Side-chain replacements in an antibody Fv against a Streptomyces PqqD family protein

The target, a PqqD family protein from Streptomyces: MVLHSIRRTARRTGGERPPQKAVVEGLRAEPDLMAKVLPDGRLDLFSPRTGIRHRCGPLGTSMWIALQQNDWDPGRAAAELAPLWGGDEEGIRAELNGWVGEFLAAGLLTIRPH

The starting Fv: VH: QVQLQESGPGLVKPSETLSLTCTVSGFSVIVYFNHWVRQAPGKGLEWLGVIPPNLKTNYNTPFTSRLTISVDTSKNQFSLKLSSVTAADTAVYYCARPDRLGLGHWGQGTLVTVSS VL: EIVLTQSPDFQSVTPKEKVTITCRASQSVKKYLHWYQQKPDQSPKLLIKHATTLESGIPSRFSGSGSGTDFTLTINSLEAEDAATYYCQQSQSGKWTFGQGTKLEIK

In silico complex, binder last:
């Protein structure tokens, strides 16, 4: 399993759409994920339901843990992490949003509408 | 079980470099935020700095020119080096890790004395 | 730098009484204020995180309150084992700070 890049969709020059607001709301982890943090800090994720396997490095592990501890709310996770990372909330939010996109693309997270 | 333990020389000569290692178990050193805190005899707690998972260390302002915090993933350790020490650097040194918010896990502390 | 000022610096207390320790921040720390207990020759121990949340295993006689700049640690019905030094600590900024400490002794 490898990390995937997230492509923005439906972009136009000078009028780029931001990511869907659903990245901010309604995130859910794939149910029954098996998670193992390896000694070197990598995270192994496996979904018995979908057969998806994914591995990320220590930074992705930290982001996954922060999301899990904050009920999969990226805004709360970013606010919690910023003081721990030297107070650069905008940089931390950008980092976290990138990882949310990668987890979505890998099928480890999903977005549930209202 | 999360555990942290400091090790290193208890005596350091003035002008030399204080060097300590924190050995951790129950978690991977590169995944969490690892802190150093010290306490001079009879004084309060003083935060020294943190090494986060992205390795971009953040040091308390008085220490930015003298302090280095680093990790060794293969040994599951993180370390402190404080250069150009004086008697004012005599303290008990603690390694610590947050349990999410606040420092929930602490080592036992090690006294380092700066003396000729 | 966010300065935390505790009051009092020292208090001699009687068992069974209510004890209140305050912490004032020089600027808002929202709820990113934590309380620690330190007994002689021991490591600090986290009591209260995020201003009001009791850490697992801490007796319910301890409680925290406040937000922004003014915070309080309360010990209801003090016990002899609560003789210690208490510190507040903020994590709102990237440069963490501790208060100067409050030492409680038993009369």
């Amino acid at each position: 399993m490898v990390l995937h890049s997230i492509r923005r969709t439906a972009r136009r020059t000078g009028g780029e759409r931001p990511p869907q607001k659903a990245v901010v709301e309604g995130l859910r982890a794939e149910p029954d994920l098996m998670a193992k943090v390896l000694p070197d800090g990598r995270l192994d994720l496996f979904s018995p339901r979908t057969g998806i396997r994914h591995r990320c490095g220590p930074l992705g592990t930290s982001m996954w843990i922060a999301l899990q501890q904050n009920d999969w709310d990226p805004g709360r996770a970013a606010a919690e992490l910023a003081p721990l990372w030297g107070g650069d909330e905008e940089g931390i939010r950008a980092e976290l949003n990138g990882w949310v996109g990668e987890f979505l693309a890998a099928g480890l997270l999903t977005i549930r509408p209202h | 079980q999360v555990q942290l333990q400091e090790s290193g020389p208890g005596l350091v000569k003035p002008s030399e470099t204080l060097s300590l290692t924190c050995t951790v178990s129950g978690f991977s050193v590169i995944v969490y935020f690892n802190h150093w805190v010290r306490q001079a005899p009879g004084k309060g707690l003083e935060w020294l700095g943190v090494i986060p998972p992205n390795l971009k260390t953040n040091y308390n302002t008085p220490f930015t020119s003298r302090l280095t915090i680093s990790v060794d993933t293969s040994k599951n350790q993180f370390s402190l080096k404080l250069s150009s020490v004086t008697a004012a650097d005599t303290a008990v040194y603690y390694c610590a890790r947050p349990d999410r918010l606040g420092l929930g896990h602490w080592g036992q502390g090690t006294l380092v004395t700066v003396s000729s | 730098e966010i300065v935390l000022t505790q009051s009092p610096d020292f208090q001699s207390v009687t068992p069974k009484e209510k004890v209140t320790i305050t912490c004032r921040a020089s600027q808002s720390v929202k709820k990113y204020l934590h309380w620690y207990q330190q007994k002689p020759d021991q490591s600090p121990k986290l009591l209260i995180k995020h201003a009001t949340t009791l850490e697992s295993g801490i007796p319910s006689r301890f409680s925290g309150s406040g937000s922004g700049t003014d915070f309080t640690l309360t010990i209801n019905s003090l016990e002899a084992e609560d003789a210690a030094t208490y510190y507040c600590q903020q994590s709102q900024s990237g440069k963490w700070t501790f208060g100067q400490g409050t030492k409680l002794e038993i009369k």

Binder residues carry H: for the heavy chain or L: for the light chain, and target residues have no prefix. Numbering is sequential along each chain and follows no antibody scheme.

The site included a hydrophobic patch formed by helical L81 and L84 and loop residue W85. Helices also supplied P58, T61 and S62 and the polar group Q69, N70 and E80, while P39, D40 and G41 ran from a loop into a strand. All structures and binding changes here were computed, and none was measured in a laboratory. Each step was made on the incumbent, the best design up to that point, and compared with it.

Step 1. Carrying H:F33R and H:L101F, the Fv was probably a weaker binder than the incumbent. H:F33 in CDR-H1 had rested against L81, L84 and W85, and H:L101 in CDR-H3 against E80. The variant could not be placed reliably, so its contacts were unknown. A charge facing a hydrophobic patch and a bulkier group beside E80 were both plausible costs, which this step alone could not separate.

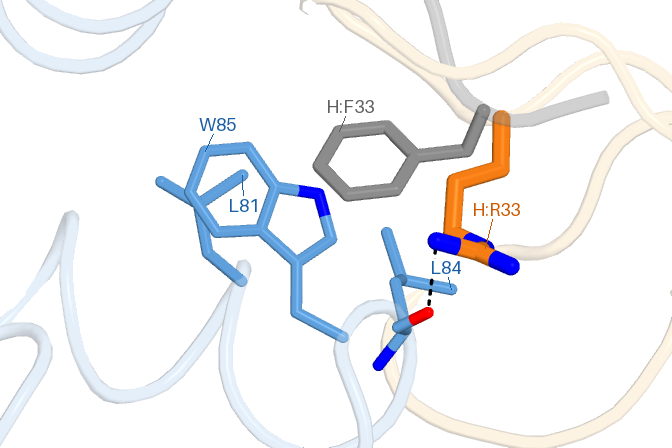
H:F33R is shown near L81, L84 and W85, with the old side chain gray, the new one orange and target residues blue. Throughout, dashed lines are the polar contacts of just the one model drawn; the text counts only contacts that most of the models share.

Step 2. The replacement modeled here was H:N58Q, and it appeared to impair binding to the target. H:N58 in CDR-H2 had only grazed G86, and the glutamine variant had no dependable pose. Glutamine keeps the amide and adds one methylene, so a poorer local fit was conceivable, but so faint a contact did not explain the loss.

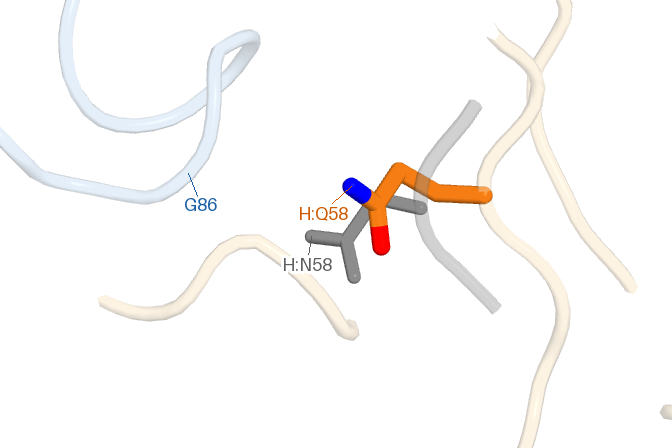
H:N58Q is shown with target residue G86.

Step 3. Our model estimated that H:F33R alone diminished binding. The phenyl ring had offered a nonpolar face to L81, L84 and W85, whereas the arginine variant gave no trustworthy complex. Burying a guanidinium group there would probably strip it of water without supplying an acidic partner. This replacement could thus account for step 1, although the effect of H:L101F remained unknown.

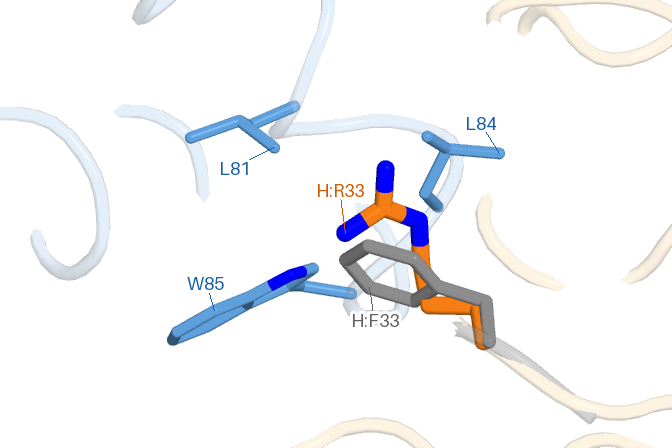
H:F33R is laid onto the earlier design's pose, beside target residues L81, L84 and W85.

Step 4. With H:V31T, the Fv was predicted to be a weaker binder than the incumbent. H:V31 in CDR-H1 had nestled against G41 and T61 while its backbone hydrogen-bonded to S62. The variant's placement was uncertain. Threonine has nearly the shape of valine but trades a methyl for a hydroxyl, which suggested that this niche preferred a nonpolar side chain.

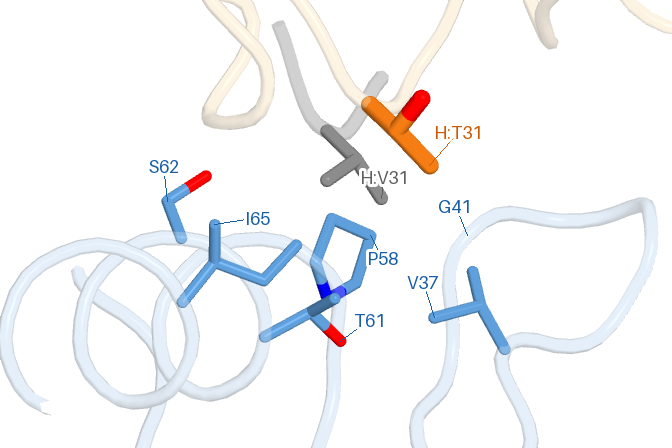
H:V31T is shown among target residues including G41, P58, T61 and S62.

Step 5. When H:P53D was modeled, it appeared to weaken binding. H:P53 in CDR-H2 had lain against S62 and W85, and no clear arrangement emerged with aspartate. Proline provides a compact nonpolar ring and restrains the backbone, so the replacement may have loosened the loop as well as bringing a charge near the tryptophan. The starting Fv remained the incumbent.

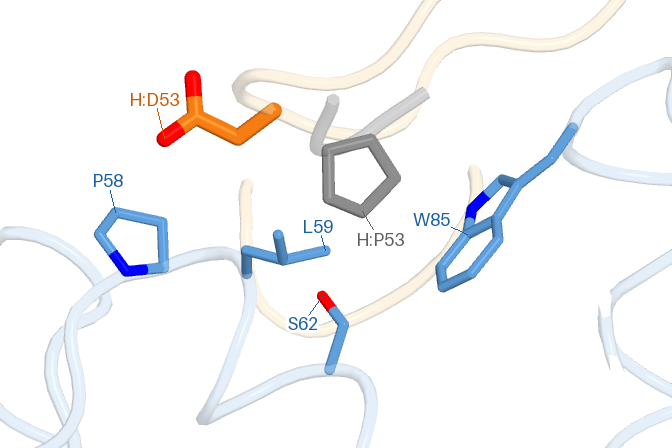
H:P53D is shown with target residues P58, L59, S62 and W85.

Step 6. Our model estimated that H:S28A boosted binding. H:S28 in CDR-H1 had hydrogen-bonded to the backbone of P39 and G41, whereas alanine merely brushed L38, P39 and G41. These contacts did not explain the gain, though exposed hydrogen bonds often contribute little because water competes for both partners. The variant became the incumbent.

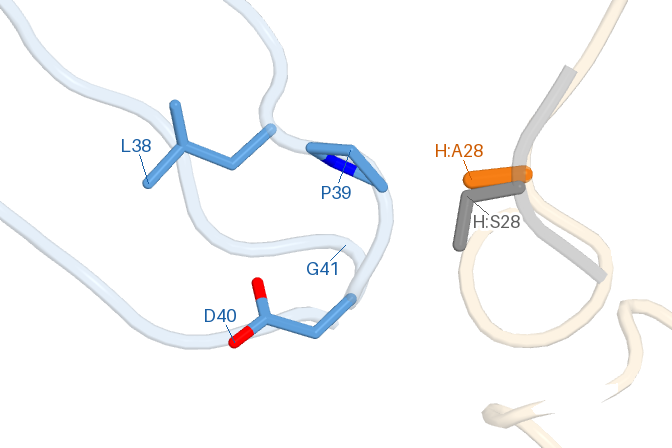
H:S28A is shown beside target residues L38, P39, D40 and G41.

Step 7. Carrying H:P53L, the Fv was expected to bind far more weakly than the incumbent. The CDR-H2 proline had leaned on S62 in this background, and the leucine variant could not be positioned with confidence. Since both a charged and a hydrophobic replacement had fared worse, the position probably depended on the compact shape or backbone restraint of proline.

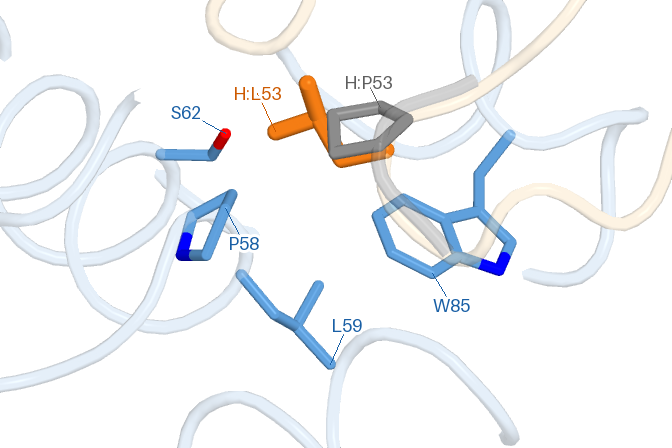
H:P53L is overlaid on the earlier design's pose, with target residues P58, L59, S62 and W85.

Step 8. The modeled replacement was H:R100G, and it seemed to impair binding. H:R100 in CDR-H3 had lain along Q69 and E80, hydrogen-bonded to N70 and the Q69 backbone, and formed a salt bridge with E80. The variant's pose was unresolved, but glycine has no side chain to do such work. Those interactions apparently outweighed any repulsion from nearby R76, and glycine may also have slackened the loop.

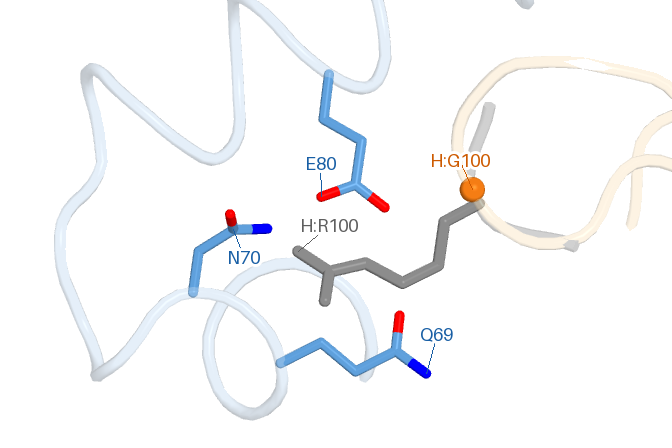
H:R100G is laid onto the earlier design's pose, near target residues Q69, N70 and E80.

Step 9. By our model's estimate, H:N54I greatly diminished binding. H:N54 in CDR-H2 had sat against W85, and no reliable complex was obtained with isoleucine. An aromatic neighbor need not call for a more hydrophobic side chain. Asparagine adopts turn conformations that are difficult for a beta-branched residue, which may have mattered here.

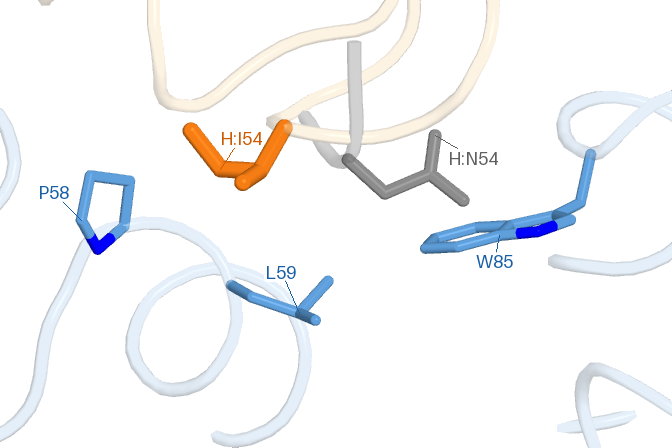
H:N54I is superimposed on the earlier design's pose, with target residues P58, L59 and W85.

Step 10. Bearing H:F33N and H:L101T, the Fv was predicted to be a much weaker binder than the incumbent. H:F33 had covered L81, L84 and W85, while H:L101 had only skimmed E80. The new contacts could not be established. Both replacements were smaller and more polar. Loss of the ring seemed the likelier cost, but neither was tested alone.

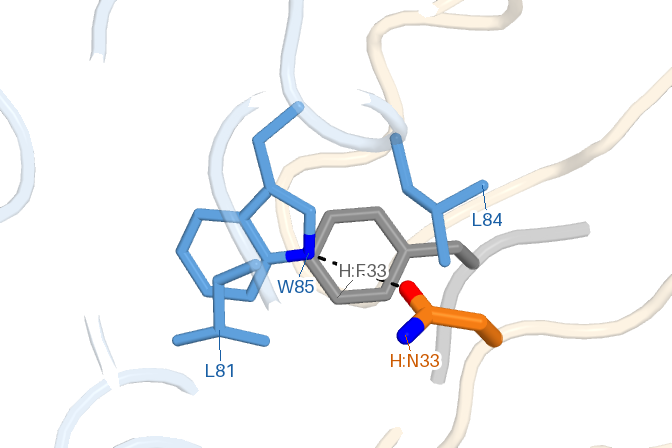
H:F33N is shown with target residues L81, L84 and W85.

Step 11. In this case H:A28K was modeled, and it appeared to reduce binding. The CDR-H1 alanine had made glancing contact with L38, P39 and G41, and the lysine variant had no well-defined pose. Alanine had now outranked both serine and lysine, suggesting that this edge of the site suited a small nonpolar group. H:A28 was retained.

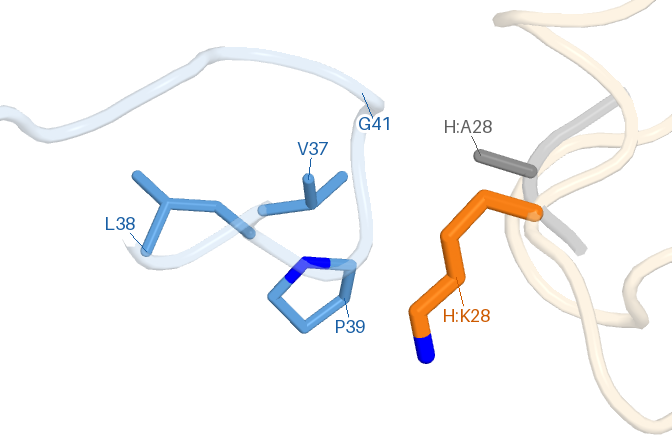
H:A28K is shown beside target residues V37, L38, P39 and G41.

Step 12. Our model estimated that L:S93N strengthened binding. L:S93 in CDR-L3 had made no consistent contact with the target, whereas asparagine just reached G86 and G87. A longer polar side chain might suit the exposed backbone of these loop glycines, although the contact was too light to be a firm explanation. L:S93N joined H:S28A in the incumbent.

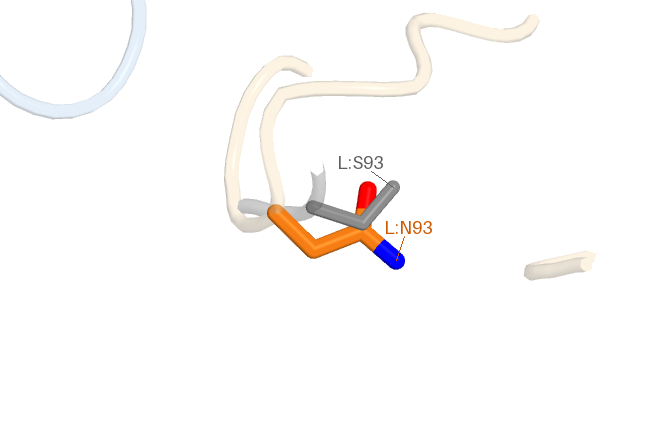
L:S93N is shown with no target residue close enough to be drawn.

Step 13. With L:S91K, the Fv was expected to be a far weaker binder than the incumbent. L:S91 in CDR-L3 had lightly touched P83, and the variant could not be placed with any certainty. That slight contact did not account for so large a loss. Possibly the long, charged lysine found no room near P83 and L84.

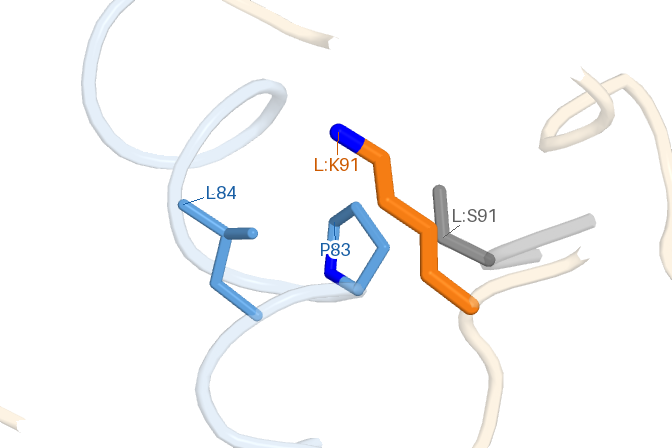
L:S91K is shown with target residues P83 and L84.

Step 14. Modeled together, H:F33I and L:G94Q appeared to impair binding severely. Isoleucine kept the contacts of H:F33 with L84 and W85 but lost L81. In CDR-L3, L:G94 had grazed P83, G86 and G87, while glutamine settled against G86. Either poorer coverage of the hydrophobic patch or the loss of glycine's backbone freedom could have been responsible. Neither replacement was kept.

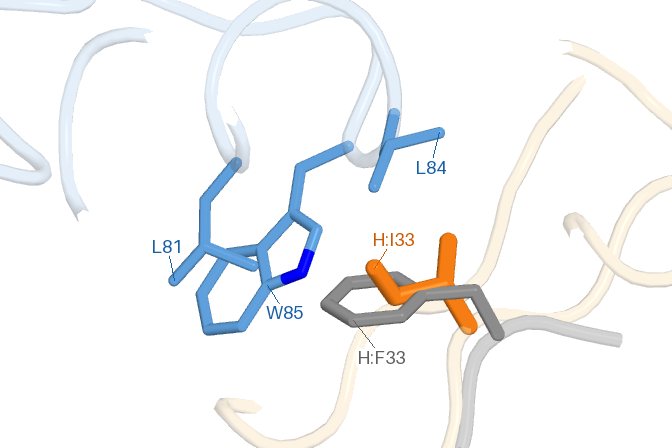
H:F33I is shown near target residues L81, L84 and W85.

Step 15. Our model estimated that H:I30G with H:H35V greatly boosted binding. Both lay in CDR-H1. H:I30 had pressed on P58, which glycine scarcely reached, and the faint contact of H:H35 with L84 disappeared with valine. Elsewhere, H:V31 gained packing against S62, and H:P53 and H:N54 against L59. Packing of H:P53 on W85 and of framework H:T73 on D40 was lost, as was the hydrogen bond from H:R100 to N70. The smaller side chains may have let the loops reseat against the target helix, but neither replacement could be credited alone. Both were carried forward.

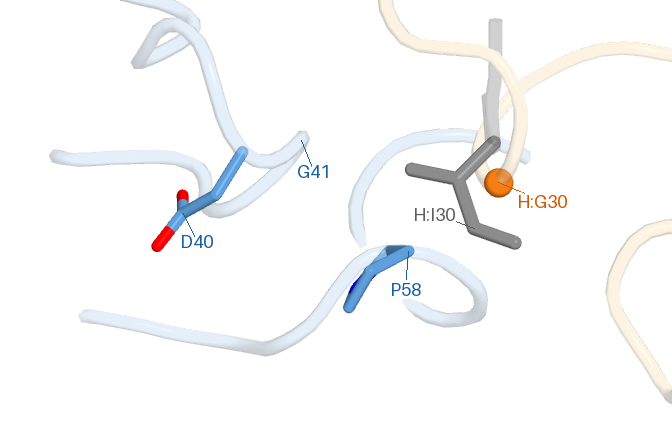
H:I30G is shown with target residues D40, G41 and P58.

The best design overall carried H:S28A, H:I30G, H:H35V and L:S93N. It was predicted to bind far better than the starting Fv, and its interface was modeled with confidence.

Its sequence: VH: QVQLQESGPGLVKPSETLSLTCTVSGFAVGVYFNVWVRQAPGKGLEWLGVIPPNLKTNYNTPFTSRLTISVDTSKNQFSLKLSSVTAADTAVYYCARPDRLGLGHWGQGTLVTVSS VL: EIVLTQSPDFQSVTPKEKVTITCRASQSVKKYLHWYQQKPDQSPKLLIKHATTLESGIPSRFSGSGSGTDFTLTINSLEAEDAATYYCQQSQNGKWTFGQGTKLEIK

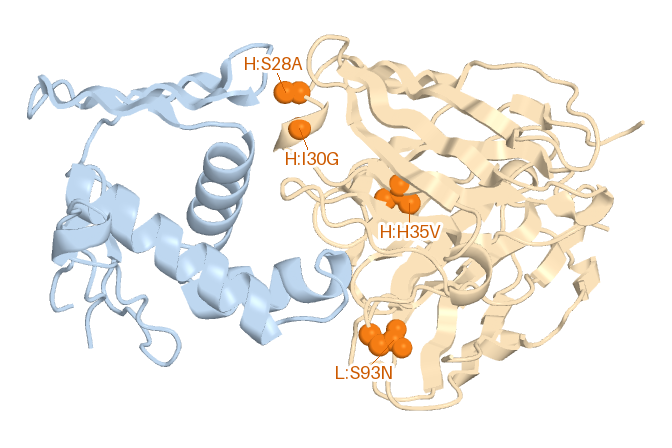
The whole final complex is shown with the target pale blue, the binder pale orange and the side chains that differ from the start as orange spheres.

For this target, the predictions favored an aromatic ring at H:F33 over L81, L84 and W85, a small nonpolar side chain at H:V31 against G41, P58, T61 and S62, and a long cation at H:R100 reaching Q69 and E80. In CDR-H2 they favored rigid H:P53 and the small amide of H:N54, which together met L59, S62 and W85. H:L101 lay against E80 but was never varied alone. Untested positions completed the interface: H:P52 met W85, H:P98 and L:W96 met L84, and L:Y32 and L:W96 hydrogen-bonded to the backbone of A79 and P83, respectively.

Around that core, the predictions favored modest side chains: H:A28, L:N93, and H:G30 paired with H:V35. They argued against placing a charge at H:28, H:33, H:53 or L:91, adding a hydroxyl at H:31, lengthening H:N58, putting branched hydrophobic residues at H:53 or H:54, and removing the side chain of H:R100.